User: How does a small helical binder grip a surface where greasy side chains lie among charged groups and bare glycines? The target is the essential protein Yae1 N-terminal domain-containing protein from Eubacteriales, possibly just one domain of it.

Target: MKETVDAFEDFSLDDEERYRAFRREMAIMDRKAEMKDAYEEGMEQGIEQGLEQGIEQGLKQGIEQGKQELVLNMLRTGISIEEIASMTNIPADLIGEWGNRRSQ

Starting minibinder: MSESRKEILLEVMEENLKKYSNSPEAEEAIKRLKALAKDKDISPSDLFQAGVEAEALFELIEKAR

Co-folded model of the target and the binder:
Amino acid sequence: MKETVDAFEDFSLDDEERYRAFRREMAIMDRKAEMKDAYEEGMEQGIEQGLEQGIEQGLKQGIEQGKQELVLNMLRTGISIEEIASMTNIPADLIGEWGNRRSQ
Amino acid sequence: MSESRKEILLEVMEENLKKYSNSPEAEEAIKRLKALAKDKDISPSDLFQAGVEAEALFELIEKAR
């Protein structure tokens, strides 16, 4: 039951199955690349355990950052806040807050 | 409508994934996102979430180097 990403356990069954298949493929590709680099750096068993824990923490943080980056890029492209909210299921208030912080 | 929104999402996600250069893994992820978008049962918000997670994974790989 444990996948490396916790955020997807609450999805609907049909979408969840397709999404989990995609996530497994992505995790396999990511793990192969990380194992190659980590093997060059040293400790095989400890590194494998640390990568699994680091992947989980990094994905949680990266998912939040990735949401903001995509929303900001959609705003830059000229897509309205209402349209973005409809496309992402992110509340328009939050999108507006992120847009206000992109100035500079 | 729903399909037009998925096309807009794909364009933004493809542009964002280009910053991970021409890695074969990034190209494969874009292909899978495009296939996911063609699935009528997948909503624009589900596609958005998948793209966010693909980017998060590639960002993590970049940091590990």

Reply: It has to cover the nonpolar patches without crowding them or stranding a charge away from water. This binder approaches mainly with its first and third helices. All structures and outcomes here are computed predictions, and none has been measured. Each mutant is built on the reference, the best design so far, and compared with it.

User: What does glutamate 53 to isoleucine do, in the third helix?

Reply: Predicted binding is reduced. Glu53 rests against the target's Ile63, so a nonpolar replacement looks reasonable, yet the mutant has no reliable docked structure. The contacts don't explain why.

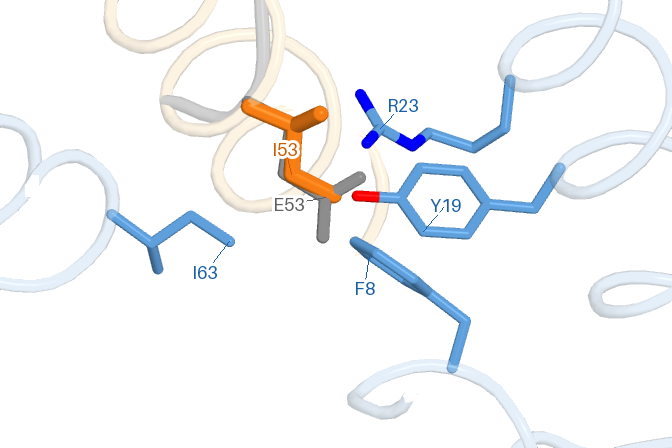
Glutamate 53 to isoleucine, overlaid on the earlier pose near target Ile63, with the old side chain gray, the new one orange and target residues blue. Each close-up shows one of several predicted models, with close polar atoms joined by dashes; a bond that most other predictions lack is treated as absent in the text.

User: And leucine 57 to isoleucine, one turn along?

Reply: Predicted binding is essentially unchanged. Leu57 lies against the target's Met26, whereas Ile57 only grazes target Leu59 as the binder resettles. That suggests the methionine contact contributes little. The starting design remains the reference.

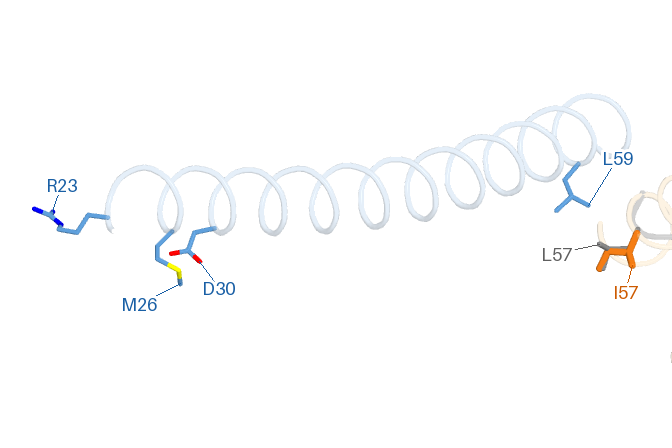
Leucine 57 to isoleucine, with target Met26 and Leu59.

User: How about phenylalanine 48 to valine with glutamate 53 to aspartate?

Reply: This mutant is a poorer predicted binder, with no dependable placement. Phe48, in the third helix, nestles among the target's Lys67, Leu70, Met74, Thr88 and Ile90. Valine probably underfills that space, but the shorter Asp53 could also lose its reach to target Ile63.

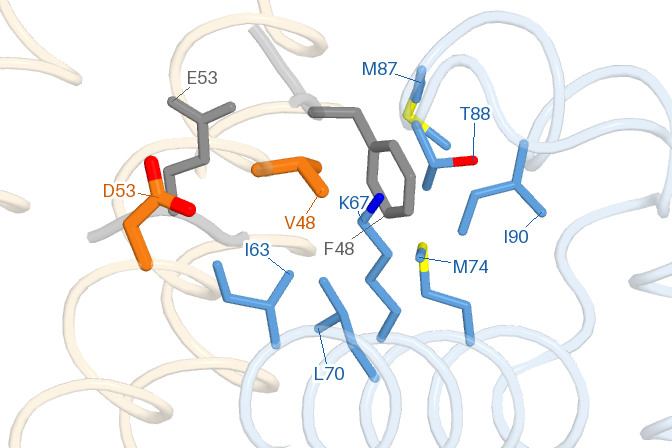
Phenylalanine 48 to valine and glutamate 53 to aspartate, with target Ile63, Leu70, Met74 and Ile90.

User: What about phenylalanine 48 to tryptophan plus leucine 57 to tyrosine?

Reply: The pair is predicted to diminish binding, and the model cannot settle on a complex. Tryptophan may be too broad for the Phe48 pocket, or tyrosine may fit badly where Leu57 meets target Met26.

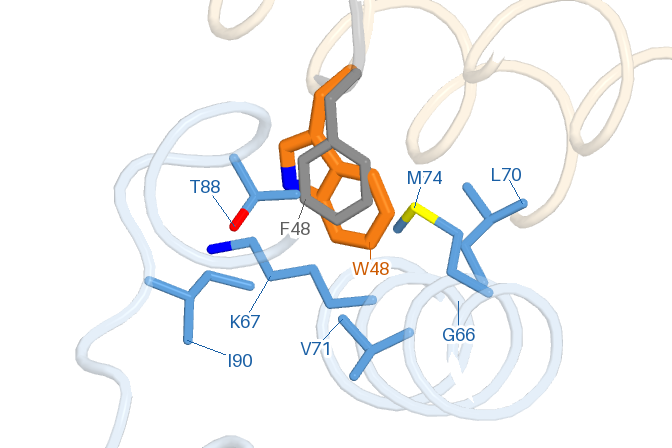
Phenylalanine 48 to tryptophan, overlaid on the earlier pose among target Lys67, Leu70, Met74 and Ile90.

User: Proline 44 to leucine, at the start of the third helix?

Reply: By the model, it is less likely to bind. Pro44 touches the target's Met87, and with leucine the docking becomes uncertain. Proline suits a helix's first turn, so its rigidity may help position this end of the binder.

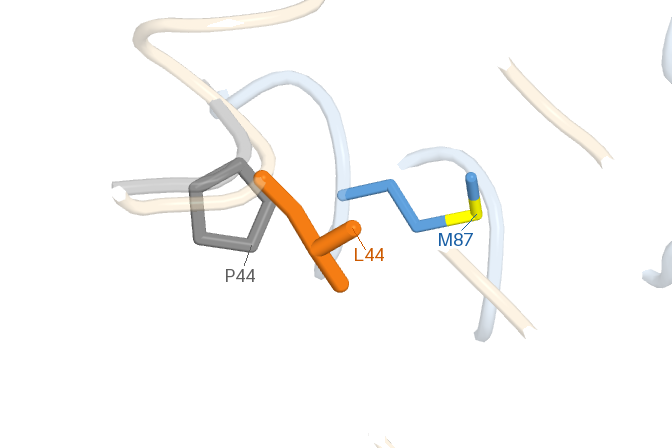
Proline 44 to leucine, beside target Met87.

User: What happens with arginine 5 to glutamine and serine 45 to alanine?

Reply: Predicted binding is improved, and this becomes the reference. In the first helix, Gln5 gives up arginine's salt bridge to target Glu83 but retains the hydrogen bond to Ser86 and the contact with Met87. Ala45, like serine, makes a backbone hydrogen bond to target Met87 and sits against Thr88 and Asn89. The binder moves, but these contacts don't account for the gain or show which swap supplies it.

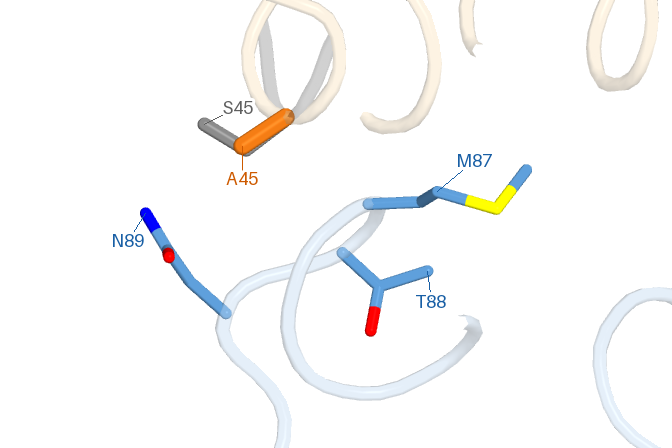
Serine 45 to alanine, with target Met87, Thr88 and Asn89.

User: Lysine 31 to arginine, in the second helix?

Reply: The binding prediction holds about level, although the binder repositions. Both side chains are positive and neither engages the target consistently. The swap is not kept.

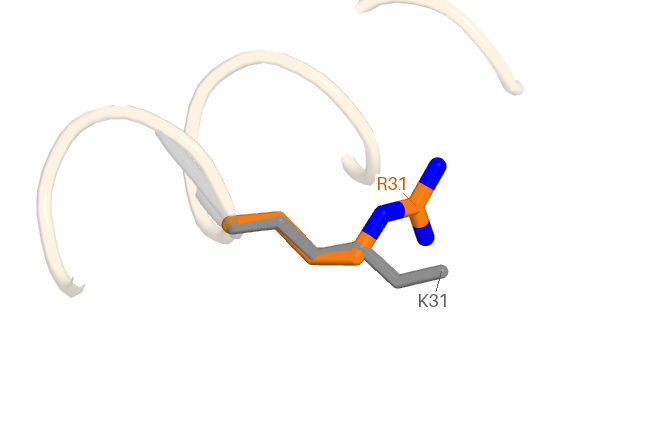
Lysine 31 to arginine, with the old binder overlaid on the new pose and no target residue near enough to draw.

User: Alanine 45 to glutamate, together with glutamate 53 to aspartate?

Reply: Predicted binding falls, and no trustworthy arrangement emerges. Ala45 sits close against the target's Met87 to Asn89 stretch, where a long, charged side chain may be awkward. Asp53 could instead weaken the contact with target Ile63, so the cause is unresolved.

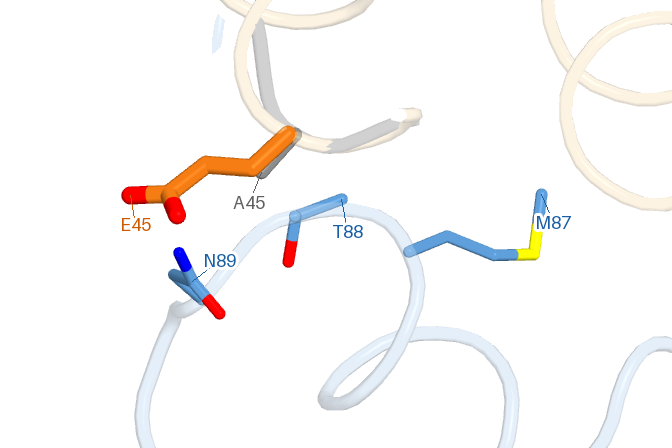
Alanine 45 to glutamate, overlaid on the earlier pose by target Met87, Thr88 and Asn89.

User: How do glutamate 55 to leucine and leucine 60 to methionine fare, both in the third helix?

Reply: They leave predicted binding about the same. Leu55 removes a negative charge near target Glu69 and meets Leu70, while position 60 trades target Ile55 for Gly58. The binder also shifts and Pro44 leaves target Met87, so gains and losses may cancel. Neither swap is retained.

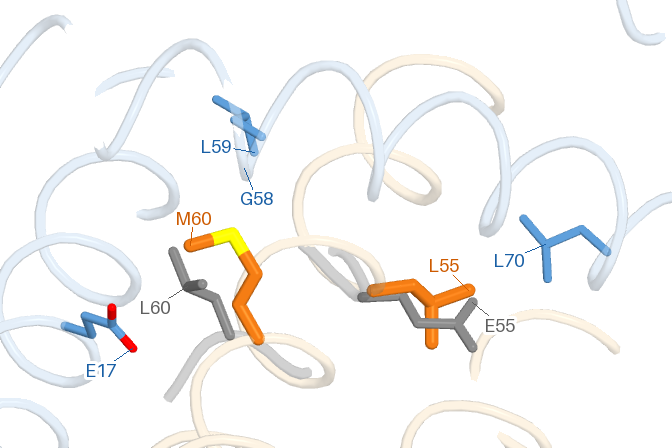
Leucine 60 to methionine and glutamate 55 to leucine, with target Gly58 and Leu70 and the old binder overlaid on the new pose.

User: Take glutamine 5 to tryptophan, phenylalanine 48 to arginine, leucine 57 to serine and leucine 60 to phenylalanine.

Reply: That is a far poorer predicted binder, lacking any convincing pose. Arg48 would put a charge into a largely nonpolar pocket, a plausible cause. But Trp5 also removes the side chain that hydrogen-bonds to target Ser86, and the leucines touching target Leu59 and Ile55 are both replaced.

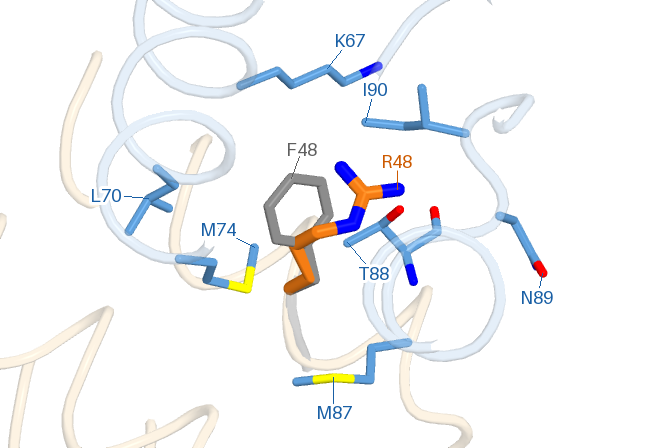
Phenylalanine 48 to arginine, overlaid on the earlier pose among target Leu70, Met74, Thr88 and Ile90.

User: Proline 44 to alanine with phenylalanine 48 to threonine?

Reply: Predicted binding is sharply reduced, and the binder has no clear place on the target. It loses both the proline ring against target Met87 and the aromatic ring between Leu70 and Ile90. Small, polar threonine seems a poor filler there, though its share is unknown.

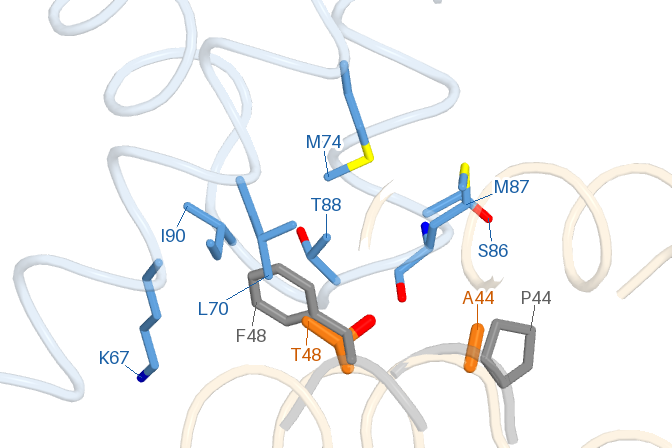
Phenylalanine 48 to threonine and proline 44 to alanine, overlaid on the earlier pose near target Leu70, Met87 and Ile90.

User: Asparagine 16 to glutamine, in the first helix?

Reply: It makes no real difference to predicted binding. The longer amide preserves the hydrogen bond to target Asn73 and the contact with Leu70, and also reaches Glu69 in an altered pose. Either amide seems adequate, and Asn16 stays.

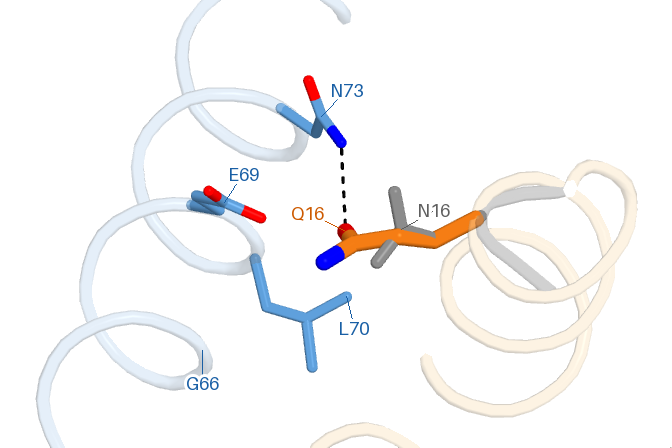
Asparagine 16 to glutamine, with target Glu69, Leu70 and Asn73 and the old binder overlaid on the new pose.

User: What about valine 12 to phenylalanine, phenylalanine 48 to histidine, glutamine 49 to leucine and alanine 56 to tyrosine?

Reply: The model finds this much less likely to bind and cannot dock it reliably. Val12 touches target Met74, and Gln49 only brushes Ile63 and Lys67. Histidine makes the ring at 48 more polar, while tyrosine adds bulk where Ala56 lies against target Gly62 and Ile63. Either could hurt, but no swap can be singled out.

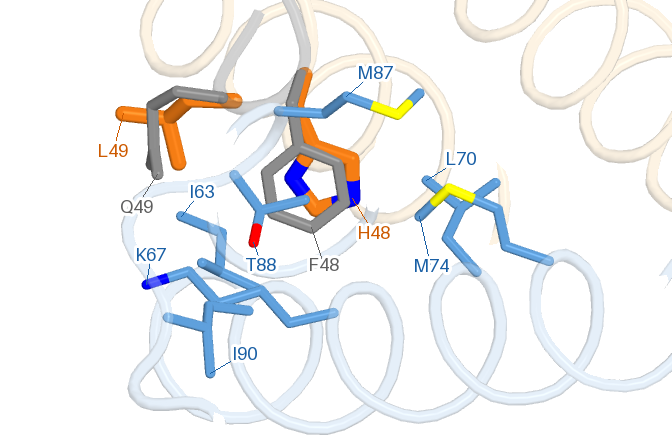
Phenylalanine 48 to histidine and glutamine 49 to leucine, overlaid on the earlier pose near target Ile63, Lys67 and Leu70.

User: And valine 12 to phenylalanine alone?

Reply: It is predicted to boost binding, giving a new reference. Where valine reaches only target Met74, the ring spreads from the first helix across Asn73, Met74, Thr77 and Ile79 as the binder adjusts. It probably covers surface that valine leaves open. The previous mutant's loss therefore seems to involve its other swaps.

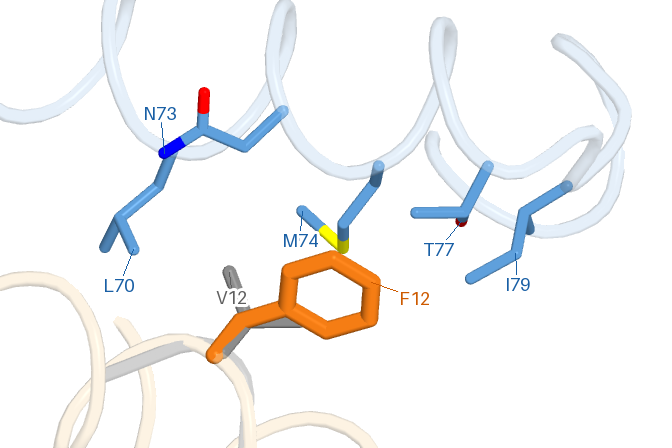
Valine 12 to phenylalanine, with target Asn73, Met74, Thr77 and Ile79 and the old binder overlaid on the new pose.

User: Methionine 13 to histidine, asparagine 22 to aspartate, leucine 57 to arginine and glutamate 59 to arginine?

Reply: Predicted binding is greatly improved, and all four swaps enter the reference. In the third helix, Glu59 has no lasting partner, whereas Arg59 forms a salt bridge with target Glu69 and leans on Gln65. Arg57, whose long stem is nonpolar, meets target Leu59 more fully than leucine does. His13 has less contact with target Leu70 than methionine, and loop position 22 still has no stable contact.

As the binder moves, Glu55 escapes its proximity to target Glu69. Better charge matching is a likely contributor, though the swaps come as a group.

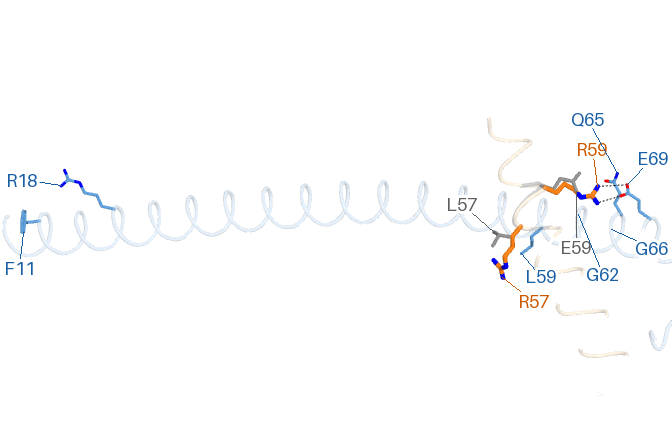
Leucine 57 to arginine and glutamate 59 to arginine, with target Leu59, Gln65 and Glu69.

User: What does arginine 59 to phenylalanine do?

Reply: Predicted binding is reduced. The ring finds no consistent partner, so the salt bridge to target Glu69 and the contact with Gln65 both vanish. Asn16 also comes away from target Leu70. This polar spot appears to suit a long, positive side chain.

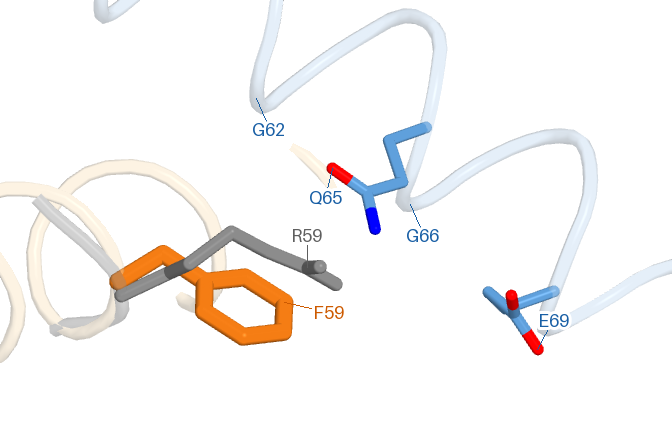
Arginine 59 to phenylalanine, near target Gln65 and Glu69.

User: Phenylalanine 12 to valine, glutamine 49 to aspartate, glutamate 55 to isoleucine and arginine 59 to glutamate?

Reply: Together they are predicted to diminish binding severely. Val12 keeps only target Leu70 from the ring's broad patch. Gln49 hydrogen-bonds to target Lys67 in the reference, but the shorter aspartate hardly reaches it. Ile55 loses a faint contact with target Gly66, and Glu59 faces target Glu69 with a like charge, probably turning attraction into repulsion.

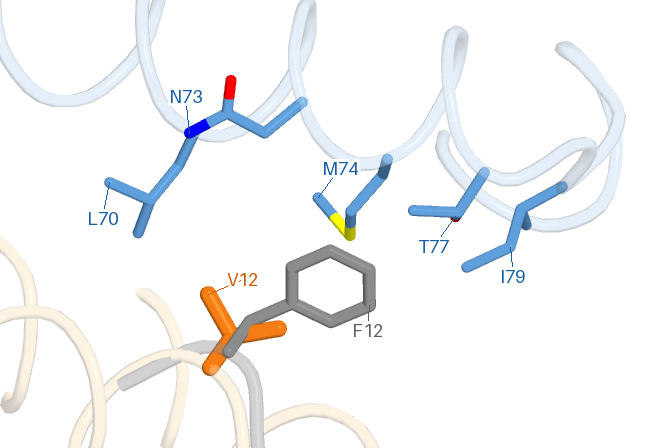
Phenylalanine 12 to valine in the combined mutant, with target Leu70, Asn73, Met74, Thr77 and Ile79.

User: And phenylalanine 12 to valine by itself?

Reply: It is a poorer predicted binder, though by less than the combination, suggesting that the other swaps there add to the loss. Valine touches target Leu70 and Met74 but misses Asn73, Thr77 and Ile79, and Arg59 slips off target Gln65. Phe12 stays.

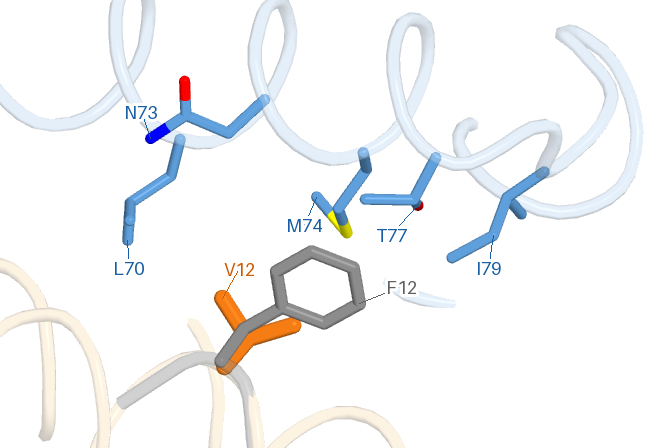
Phenylalanine 12 to valine alone, with target Leu70, Asn73, Met74, Thr77 and Ile79.

User: Which design comes out best, and what does this target want?

Reply: The best carries Gln5, Phe12, His13, Asp22, Ala45, Arg57 and Arg59. It is a far better predicted binder than the start, with a confidently modelled interface.

Final design: MSESQKEILLEFHEENLKKYSDSPEAEEAIKRLKALAKDKDISPADLFQAGVEAEARFRLIEKAR

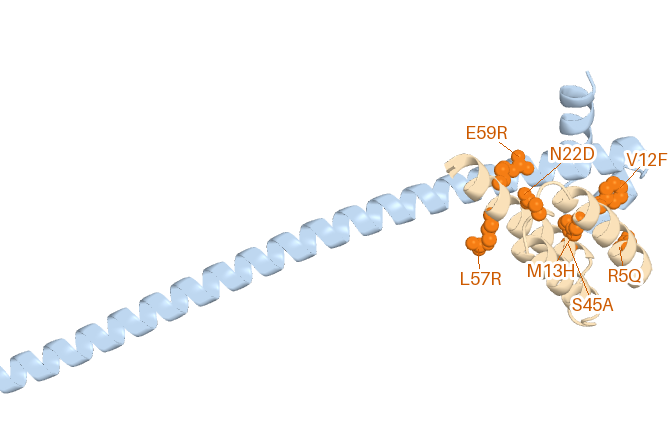
The final complex, with the target pale blue, the binder pale orange and side chains that differ from the start as orange spheres.

The predictions favor two phenylalanines around the target's Leu70 and Met74. Phe12 is supported by single swaps in both directions. Phe48 fills the neighboring pocket, and every mutant replacing it loses ground, though always alongside other swaps. They also favor a positive side chain at binder position 59, facing target Glu69.

Around these anchors, the favored design has Pro44 and a small Ala45 by target Met87, Gln5 hydrogen-bonding to target Glu83 and Ser86, and Gln49 reaching target Lys67. Binder Val52, Glu53, Ala56 and Leu60 line the glycine-rich target helix from Ile55 to Lys67.

The predictions argue against shrinking position 12 to valine, putting leucine at 44 or isoleucine at 53, and losing the positive charge at 59. Less directly, they discourage disturbing Phe48, adding bulk at 45 or 56, and placing an acid beside target Glu69.